# Side-chain replacements in a minibinder against a DUF3237 protein

The starting design was an 80-residue minibinder, modelled with its second helix and first strand against a DUF3237 domain-containing protein from Bacillota.

Target sequence: MNLEAEHIMTIHVQCSKDMEVRNNGAGFLRVIPIIGGRVEGKICGEVVPGGADWNTSLEADISHVCARYLIKTDDGEYIDVHNEGNIRFDINSKIKTSPKFKADIKGKYAWLNYGVYVAALDFGNQEGQVIITVYKLK

Starting design: GPNGELVMEVDFQPYRLRIYGEEKDDYMLYEAFDVDDPEAEEAGVPAFSFELPKGSSREEIERAIAKEGVRYLLEKHFNF

Backbone model:
């Protein structure tokens, strides 16, 4: 039996130049600011500036990513995003992460507080563009 | 242009890379070129390079591309 997933949204994240903390004894840390973006799908909105990805290289091709930011929906609600993953870069497969969401339990997006979500992470064609395709397991 | 012979083309999203291999006395030198930067390829300036023992498998070459290519990816995409 294969798990099935439903596309929920695609988050187009715009990052700015990273800030290199470098090797801190636990890995090579860089912090990548998130300065905006757009969300489309079952949720439409904007990526709120001020978040960041805390990105640690454990080996040349092994990283821990931990992005934290808000989405402001077009109808005025805020969604907390915590997108985390331990990844091994591989030319034959896409990066996958395990995003978690928190939303107002009385709001339109309260359903994001439940279920299991996975995401694919792609780099866009312009510098700093990251594309997060979010799926909910059925 | 590149000194070696074309070995493979691979996707290393968002980039596509041409990998050339040049045989040395005791090892193979591999040089990777970004297909979207034809001027660098013509000039023989690789995006990155790495060395492997002679006779390394395609899988071993692909592993090395991932290891060396991550820095190229992160620098080009986030350290501009």

On the binder's first strand, V10 and F12 met target I91. Along its second helix, R63 formed a salt bridge with target D61, V70 and L73 lay against target F89, and L74 reached target R30. Binder H77 and F78 ended the helix beside target F123 and G128, followed by a short tail near target K17.

Every structure and binding outcome here was computed, and none was measured.

## Trial 1: F80L

The complex between the target and the F80L variant was predicted to be about as tight as that of the starting design. The binder's terminal phenylalanine had rested against target S16, K17 and E127, whereas leucine only grazed D18 and R30. Elsewhere, binder D11 gained backbone hydrogen bonding to target N92 while a few other contacts lapsed. The ring seemed dispensable, and the starting sequence remained the working design.

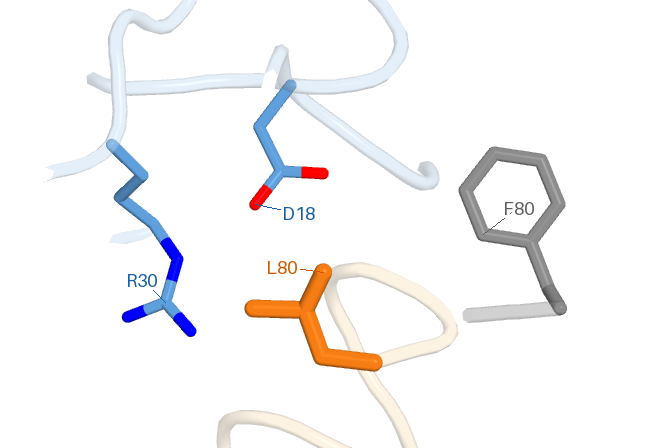
F80L near target D18 and R30, with the old binder laid onto the new pose, the old side chain gray, the new one orange and target residues blue. Here and below, any dashes link polar atoms that lie close in one sampled model; the description keeps to bonds found in a majority of the models.

## Trial 2: F78T

F78T probably left the binder holding the target far less tightly, according to the prediction. At the end of the second helix, phenylalanine had nestled among target C15, D18, I32, F123, G128 and V130. With threonine, the binder could not be placed reliably. A small polar side chain presumably could not fill this largely hydrophobic pocket, and F78 was kept.

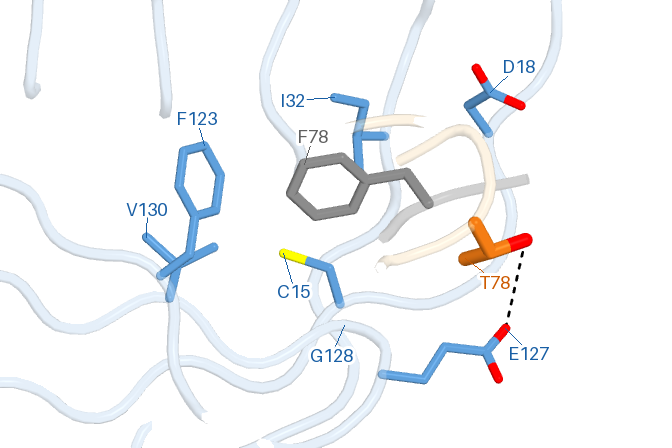
F78T among target C15, I32, F123 and V130.

## Trial 3: V10A

V10A on the binder: predicted binding went up against the working design. Alanine on the first strand touched target I91, as valine had. Binder D11 gained a backbone hydrogen bond with I91, and binder I65 and A66 met target I91 and D90 respectively, although some contacts went, including the hydrogen bond from binder E62 to target N92. The smaller side chain may have let this target loop settle differently. V10A entered the working design.

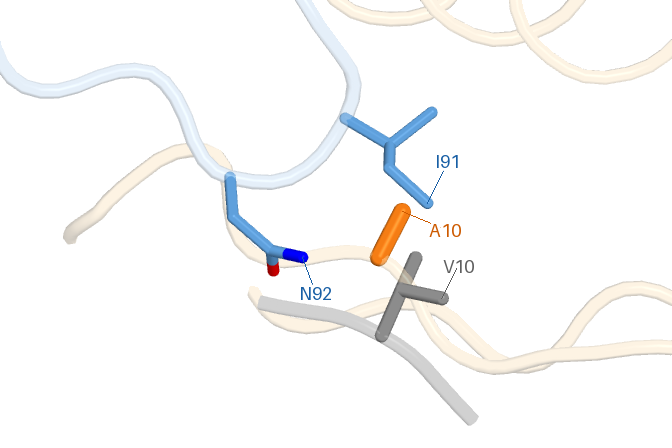
V10A beside target I91 and N92.

## Trial 4: H77Y

The H77Y variant formed a looser predicted complex than the working design. Late in the second helix, histidine had touched target F123, G124, E127 and G128 and hydrogen-bonded to the backbones of Q126 and Q129. Tyrosine kept the main-chain bond with G128 but exchanged the other hydrogen bonds for one to the backbone of G124. Its larger ring may have fitted this target loop poorly, so histidine stayed.

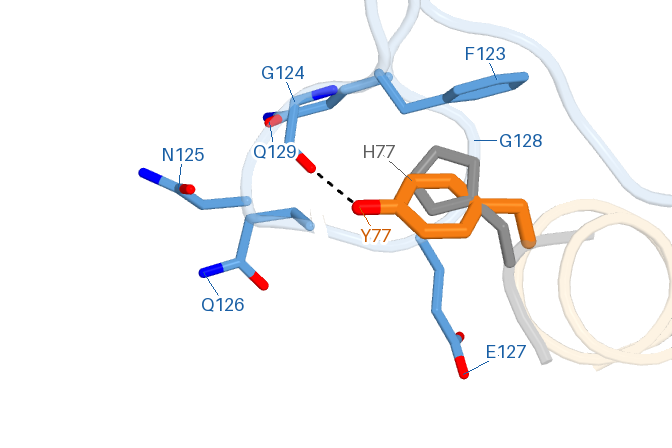
H77Y against the target stretch from F123 to Q129.

## Trial 5: L73G

In all likelihood, L73G left the binder with far weaker modelled binding. Leucine on the second helix had leaned against target F123, and the glycine variant yielded no dependable arrangement of the complex. Glycine removes a hydrophobic side chain and also tends to destabilize helices, and either effect could have been responsible. The replacement was dropped.

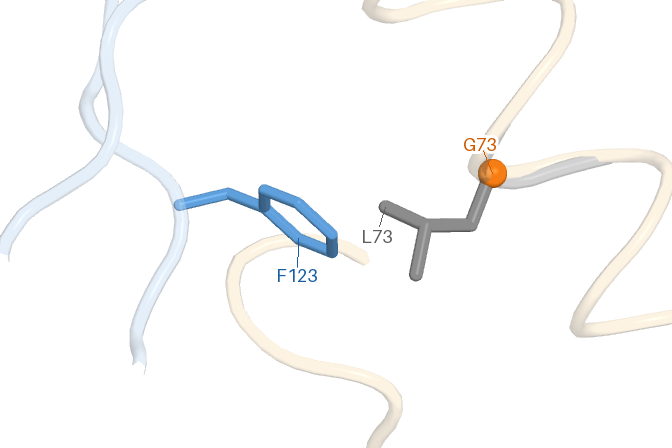
L73G next to target F123.

## Trial 6: F12Q

F12Q on the binder: computed binding fell far below that of the working design. Phenylalanine on the first strand had lain against target I91, and with glutamine the binder's position became uncertain. A polar amide was likely a poor partner for isoleucine, and the ring may also have supported the binder's own fold. F12 was retained.

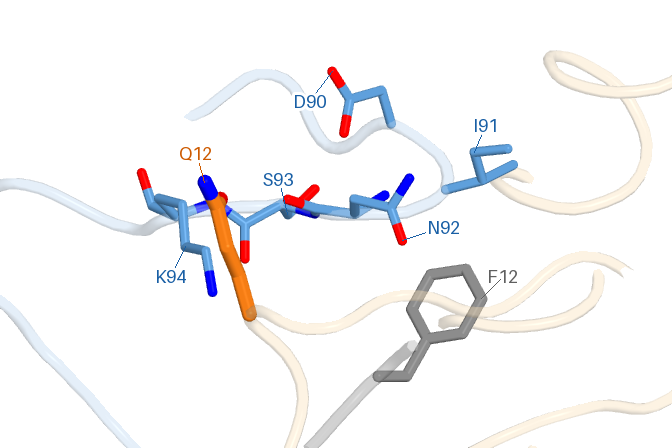
F12Q near target D90, I91 and N92, with the variant laid onto the earlier design's pose.

## Trial 7: K67N

The complex with the K67N variant was expected to hold less tightly than that of the working design. Lysine on the second helix had formed a salt bridge with target E59 and touched A60 and D61. Asparagine kept only the A60 contact. A short, neutral side chain apparently suited this acidic patch less well than a long, positive one, and K67 stayed.

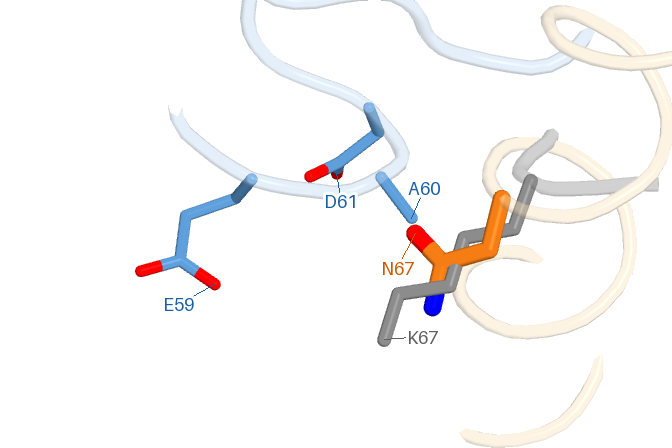
K67N facing target E59, A60 and D61.

## Trial 8: N79I

Judging by the prediction, N79I probably loosened the binder's hold. In the tail, asparagine had only brushed target K17 and E127, while isoleucine made similarly faint contact with I32 and F123. Nearby, binder F78 lost target C15, and binder H77 lost its hydrogen bond to target Q129. The hydrophobic replacement may have disturbed its neighbours by turning toward their pocket. It was not carried forward.

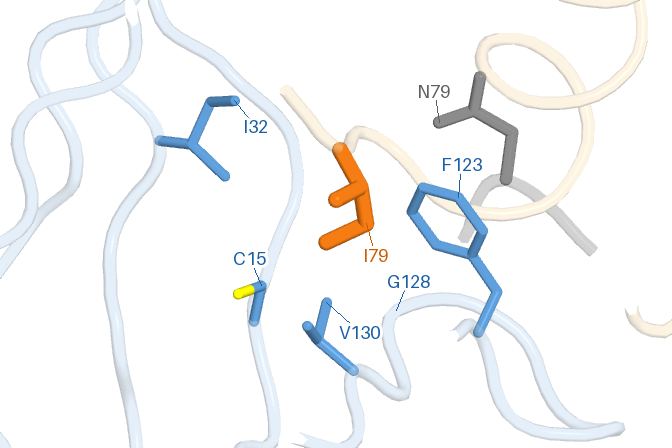
N79I near target C15, I32 and F123, with the old binder laid onto the new pose.

## Trial 9: R63H

R63H on the binder: predicted binding went down relative to the working design. Arginine, early in the second helix, had made a salt bridge with target D61 despite lying near the positive target R88. Histidine offered a hydrogen bond to D61 instead, and the bridge from binder K67 to target E59 also disappeared. The lost charge pairing seemingly outweighed any relief from repulsion, and R63 remained.

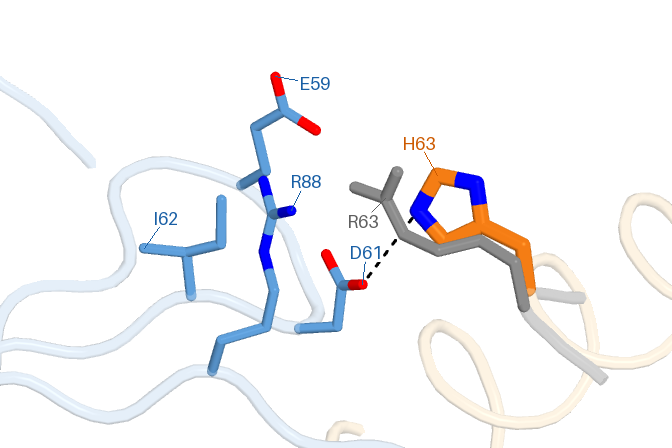
R63H with target E59, D61 and R88.

## Trial 10: F80N

The target and the F80N variant were predicted to bind about as tightly as the target and the working design. In that design, the terminal phenylalanine had no consistent partner. Asparagine added a hydrogen bond to target D18, but such a bond at a flexible chain end may gain little over bonding to water. The working design was unchanged.

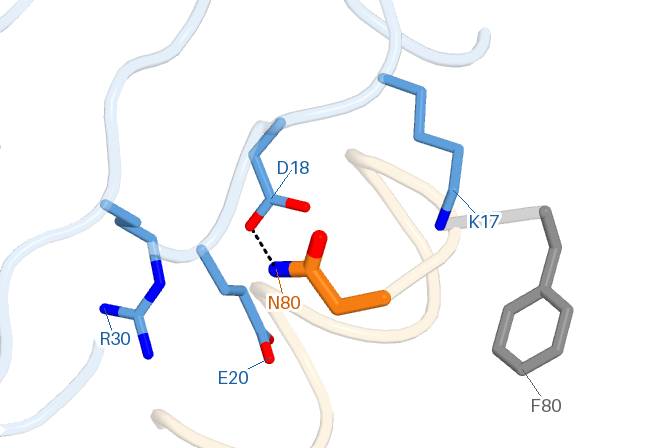
F80N near target K17, D18, E20 and R30, with the old binder laid onto the new pose.

## Trial 11: H77I

Most likely, H77I left the binder less tightly bound in the modelled complex. Isoleucine preserved the contact with target F123 and the main-chain bond with G128, but lacked histidine's other contacts along the loop and its bonds to the Q126 and Q129 backbones. Those losses need not have been the cause, since a bulky, β-branched residue can itself sit awkwardly at a helix end. The replacement was set aside.

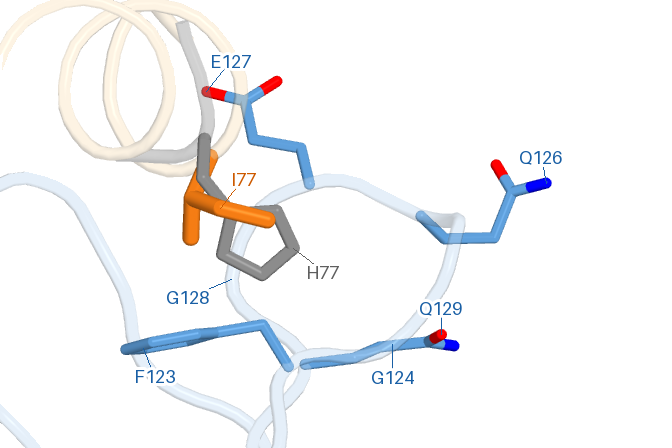
H77I beside target F123, Q126, G128 and Q129.

## Trial 12: L74Y

L74Y on the binder: computed binding rose above that of the working design. Leucine at this second-helix position had lacked a stable target contact. Tyrosine reached target R30 and N55 and hydrogen-bonded to N55 and S63. Binder F12 also gained target F89 and binder Q13 gained target D122, while losses included the salt bridge from binder K67 to target E59. The longer aromatic side chain plausibly spanned a gap that leucine had left open. L74Y joined V10A in the working design.

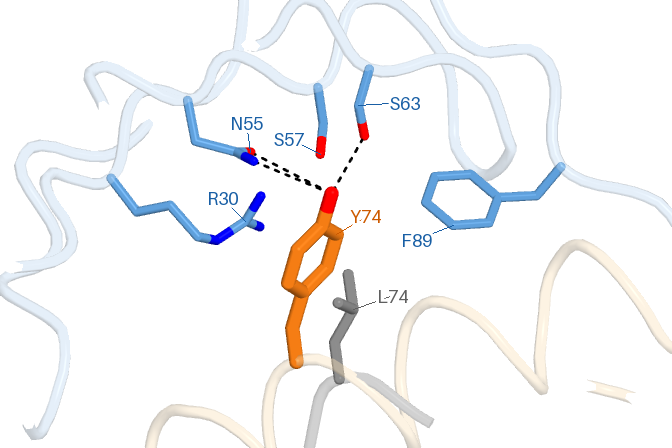
L74Y with target R30, N55, S63 and F89.

## Trial 13: V70A

The complex between the target and the V70A variant was predicted to be tighter than that of the working design. In the middle of the second helix, alanine kept valine's contact with target F89. Binder Y74 now met F89 too, and binder R71 reached target A60, though binder E75 came near the like-charged target E20. Alanine may have allowed a closer approach, and it also favors helices more than valine does. V70A was carried forward.

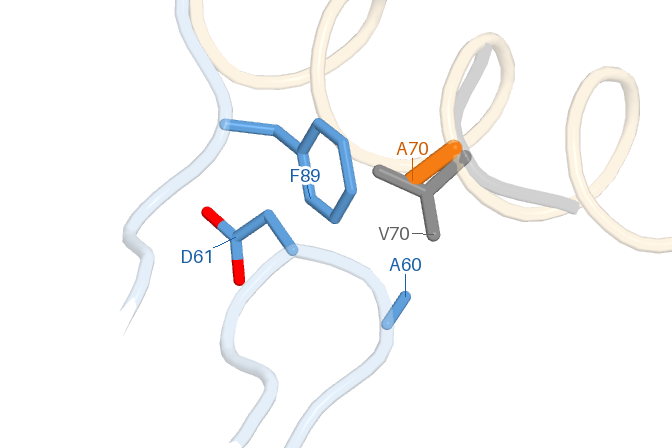
V70A near target A60, D61 and F89.

## Trial 14: Y74F

Y74F probably left the binder's predicted hold about as tight as before. Phenylalanine lay against target R30, N55 and F89 just as tyrosine had, but could not hydrogen-bond to N55 or S63. Because only the hydroxyl was removed, the result suggested that the ring supplied most of the advantage over leucine. The working design kept Y74.

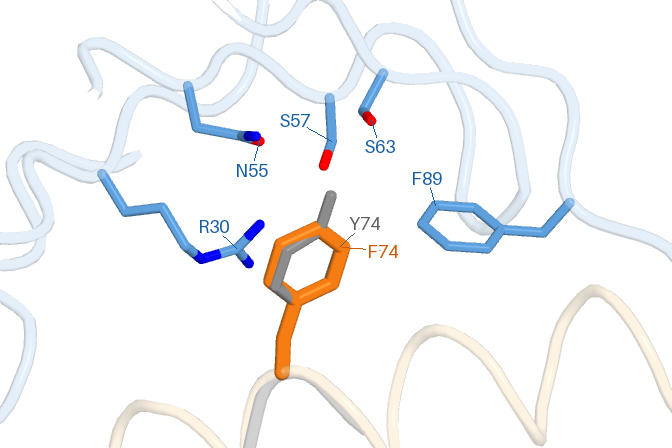
Y74F with target R30, N55, S63 and F89.

## Trial 15: A70W

A70W on the binder: expected binding dropped steeply against the working design. Alanine had touched only target F89. Tryptophan also reached S93, I95 and F123 and hydrogen-bonded to the backbone of D90. However, binder F12 lost target F89 and D90, and binder Q13 lost its bond to the backbone of target L121. The large ring seems to have forced the interface to rearrange, at a cost its new contacts did not repay. A70 stayed.

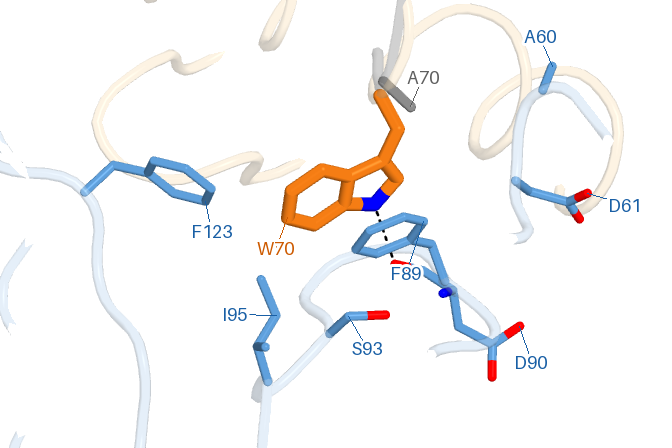
A70W among target F89, D90, S93, I95 and F123.

## Trial 16: H77A

The modelled complex of the H77A variant held about as tightly as that of the working design. Alanine retained only the main-chain bond with target G128, giving up side-chain contact with F123, E127 and G128 and the bond to Q129. Binder D11 gained a bond to target N92, and binder E75 no longer sat near target E20, which may have compensated. Position 77 appeared to tolerate a small residue better than an ill-fitting one, although tyrosine and isoleucine had been tried in an earlier working design. H77 remained.

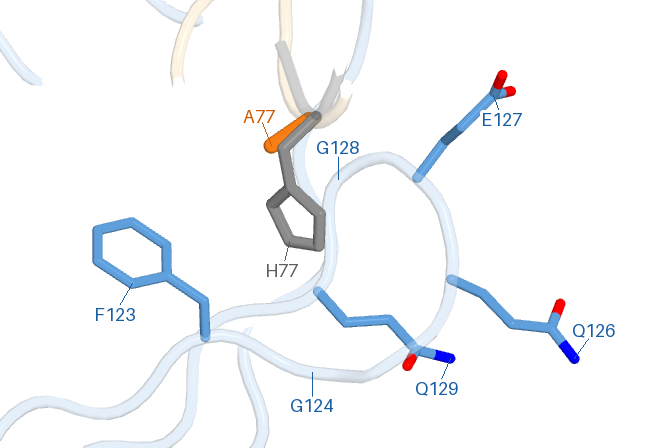
H77A beside target F123, E127, G128 and Q129.

## Trial 17: A10V

By the prediction, A10V probably left the binder attached about as tightly as the working design. The restored valine touched target I91, as alanine had, while binder R71 and F80 lost contact with target A60 and K17 respectively. Alanine's earlier advantage may have depended on the surrounding sequence, which now carried Y74 and A70, but the contacts did not show why. A10 was kept.

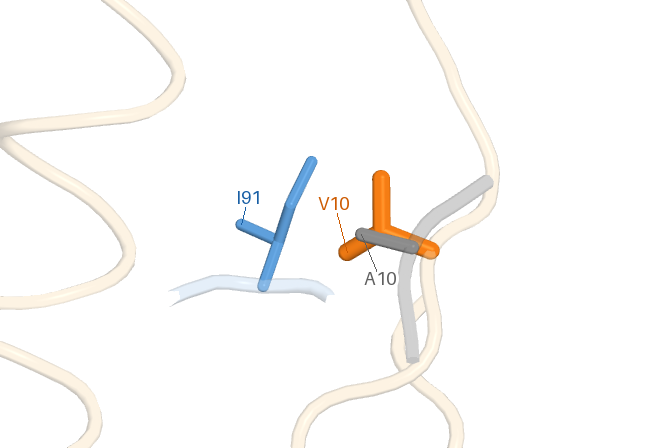
A10V next to target I91.

## Trial 18: F80Y

F80Y on the binder: predicted binding stayed roughly flat against the working design. Here the terminal phenylalanine had touched target S16, K17 and E127, and tyrosine kept only E127. As with leucine and asparagine, the changed contacts made little difference, suggesting that the last side chain contributed little. The replacement was not adopted.

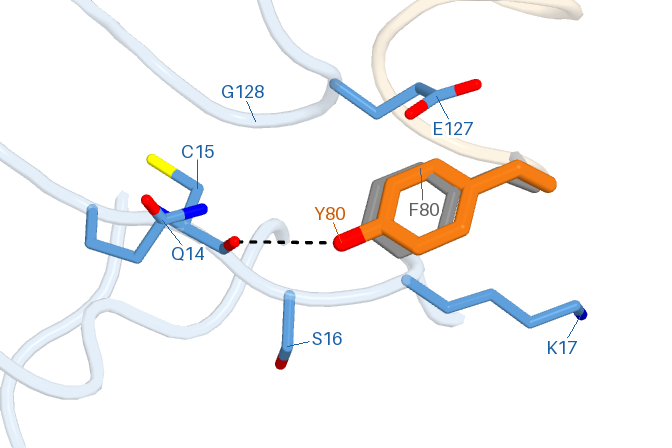
F80Y near target S16, K17 and E127.

## The resulting design

The best design overall was V10A+V70A+L74Y. It was predicted to bind far better than the starting design, and its interface was modelled with confidence.

Final sequence: GPNGELVMEADFQPYRLRIYGEEKDDYMLYEAFDVDDPEAEEAGVPAFSFELPKGSSREEIERAIAKEGARYLYEKHFNF

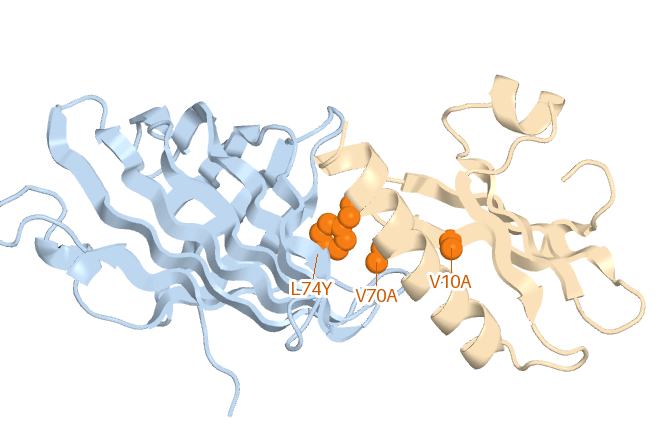
The whole final complex, with the target pale blue, the binder pale orange and the side chains of V10A+V70A+L74Y as orange spheres.

## What the target wants from a binder

The predictions favored hydrophobic side chains at three binder sites: F78 in the pocket formed by target C15, I32, F123 and V130, L73 against target F89 and F123, and F12 beside the target loop from F89 to I91. They also favored an aromatic ring at binder position 74, facing target R30, N55 and F89, where tyrosine and phenylalanine served about equally. Near target D61, the binder's long, positive R63 and K67 did better than the shorter, largely neutral residues tried.

Elsewhere on the binder, size appeared to matter. Alanine was preferred at position 70, opposite target F89. At position 10, opposite target I91, alanine helped at first, but valine matched it in the later design. Position 77 accepted histidine or alanine, and position 80 was indifferent to every replacement tried.

The predictions argued most strongly against the polar replacements at binder positions 12 and 78, glycine at 73 and tryptophan at 70. They also disfavored tyrosine or isoleucine at 77 and isoleucine at 79. Added bulk appeared to help only where the target had room for it.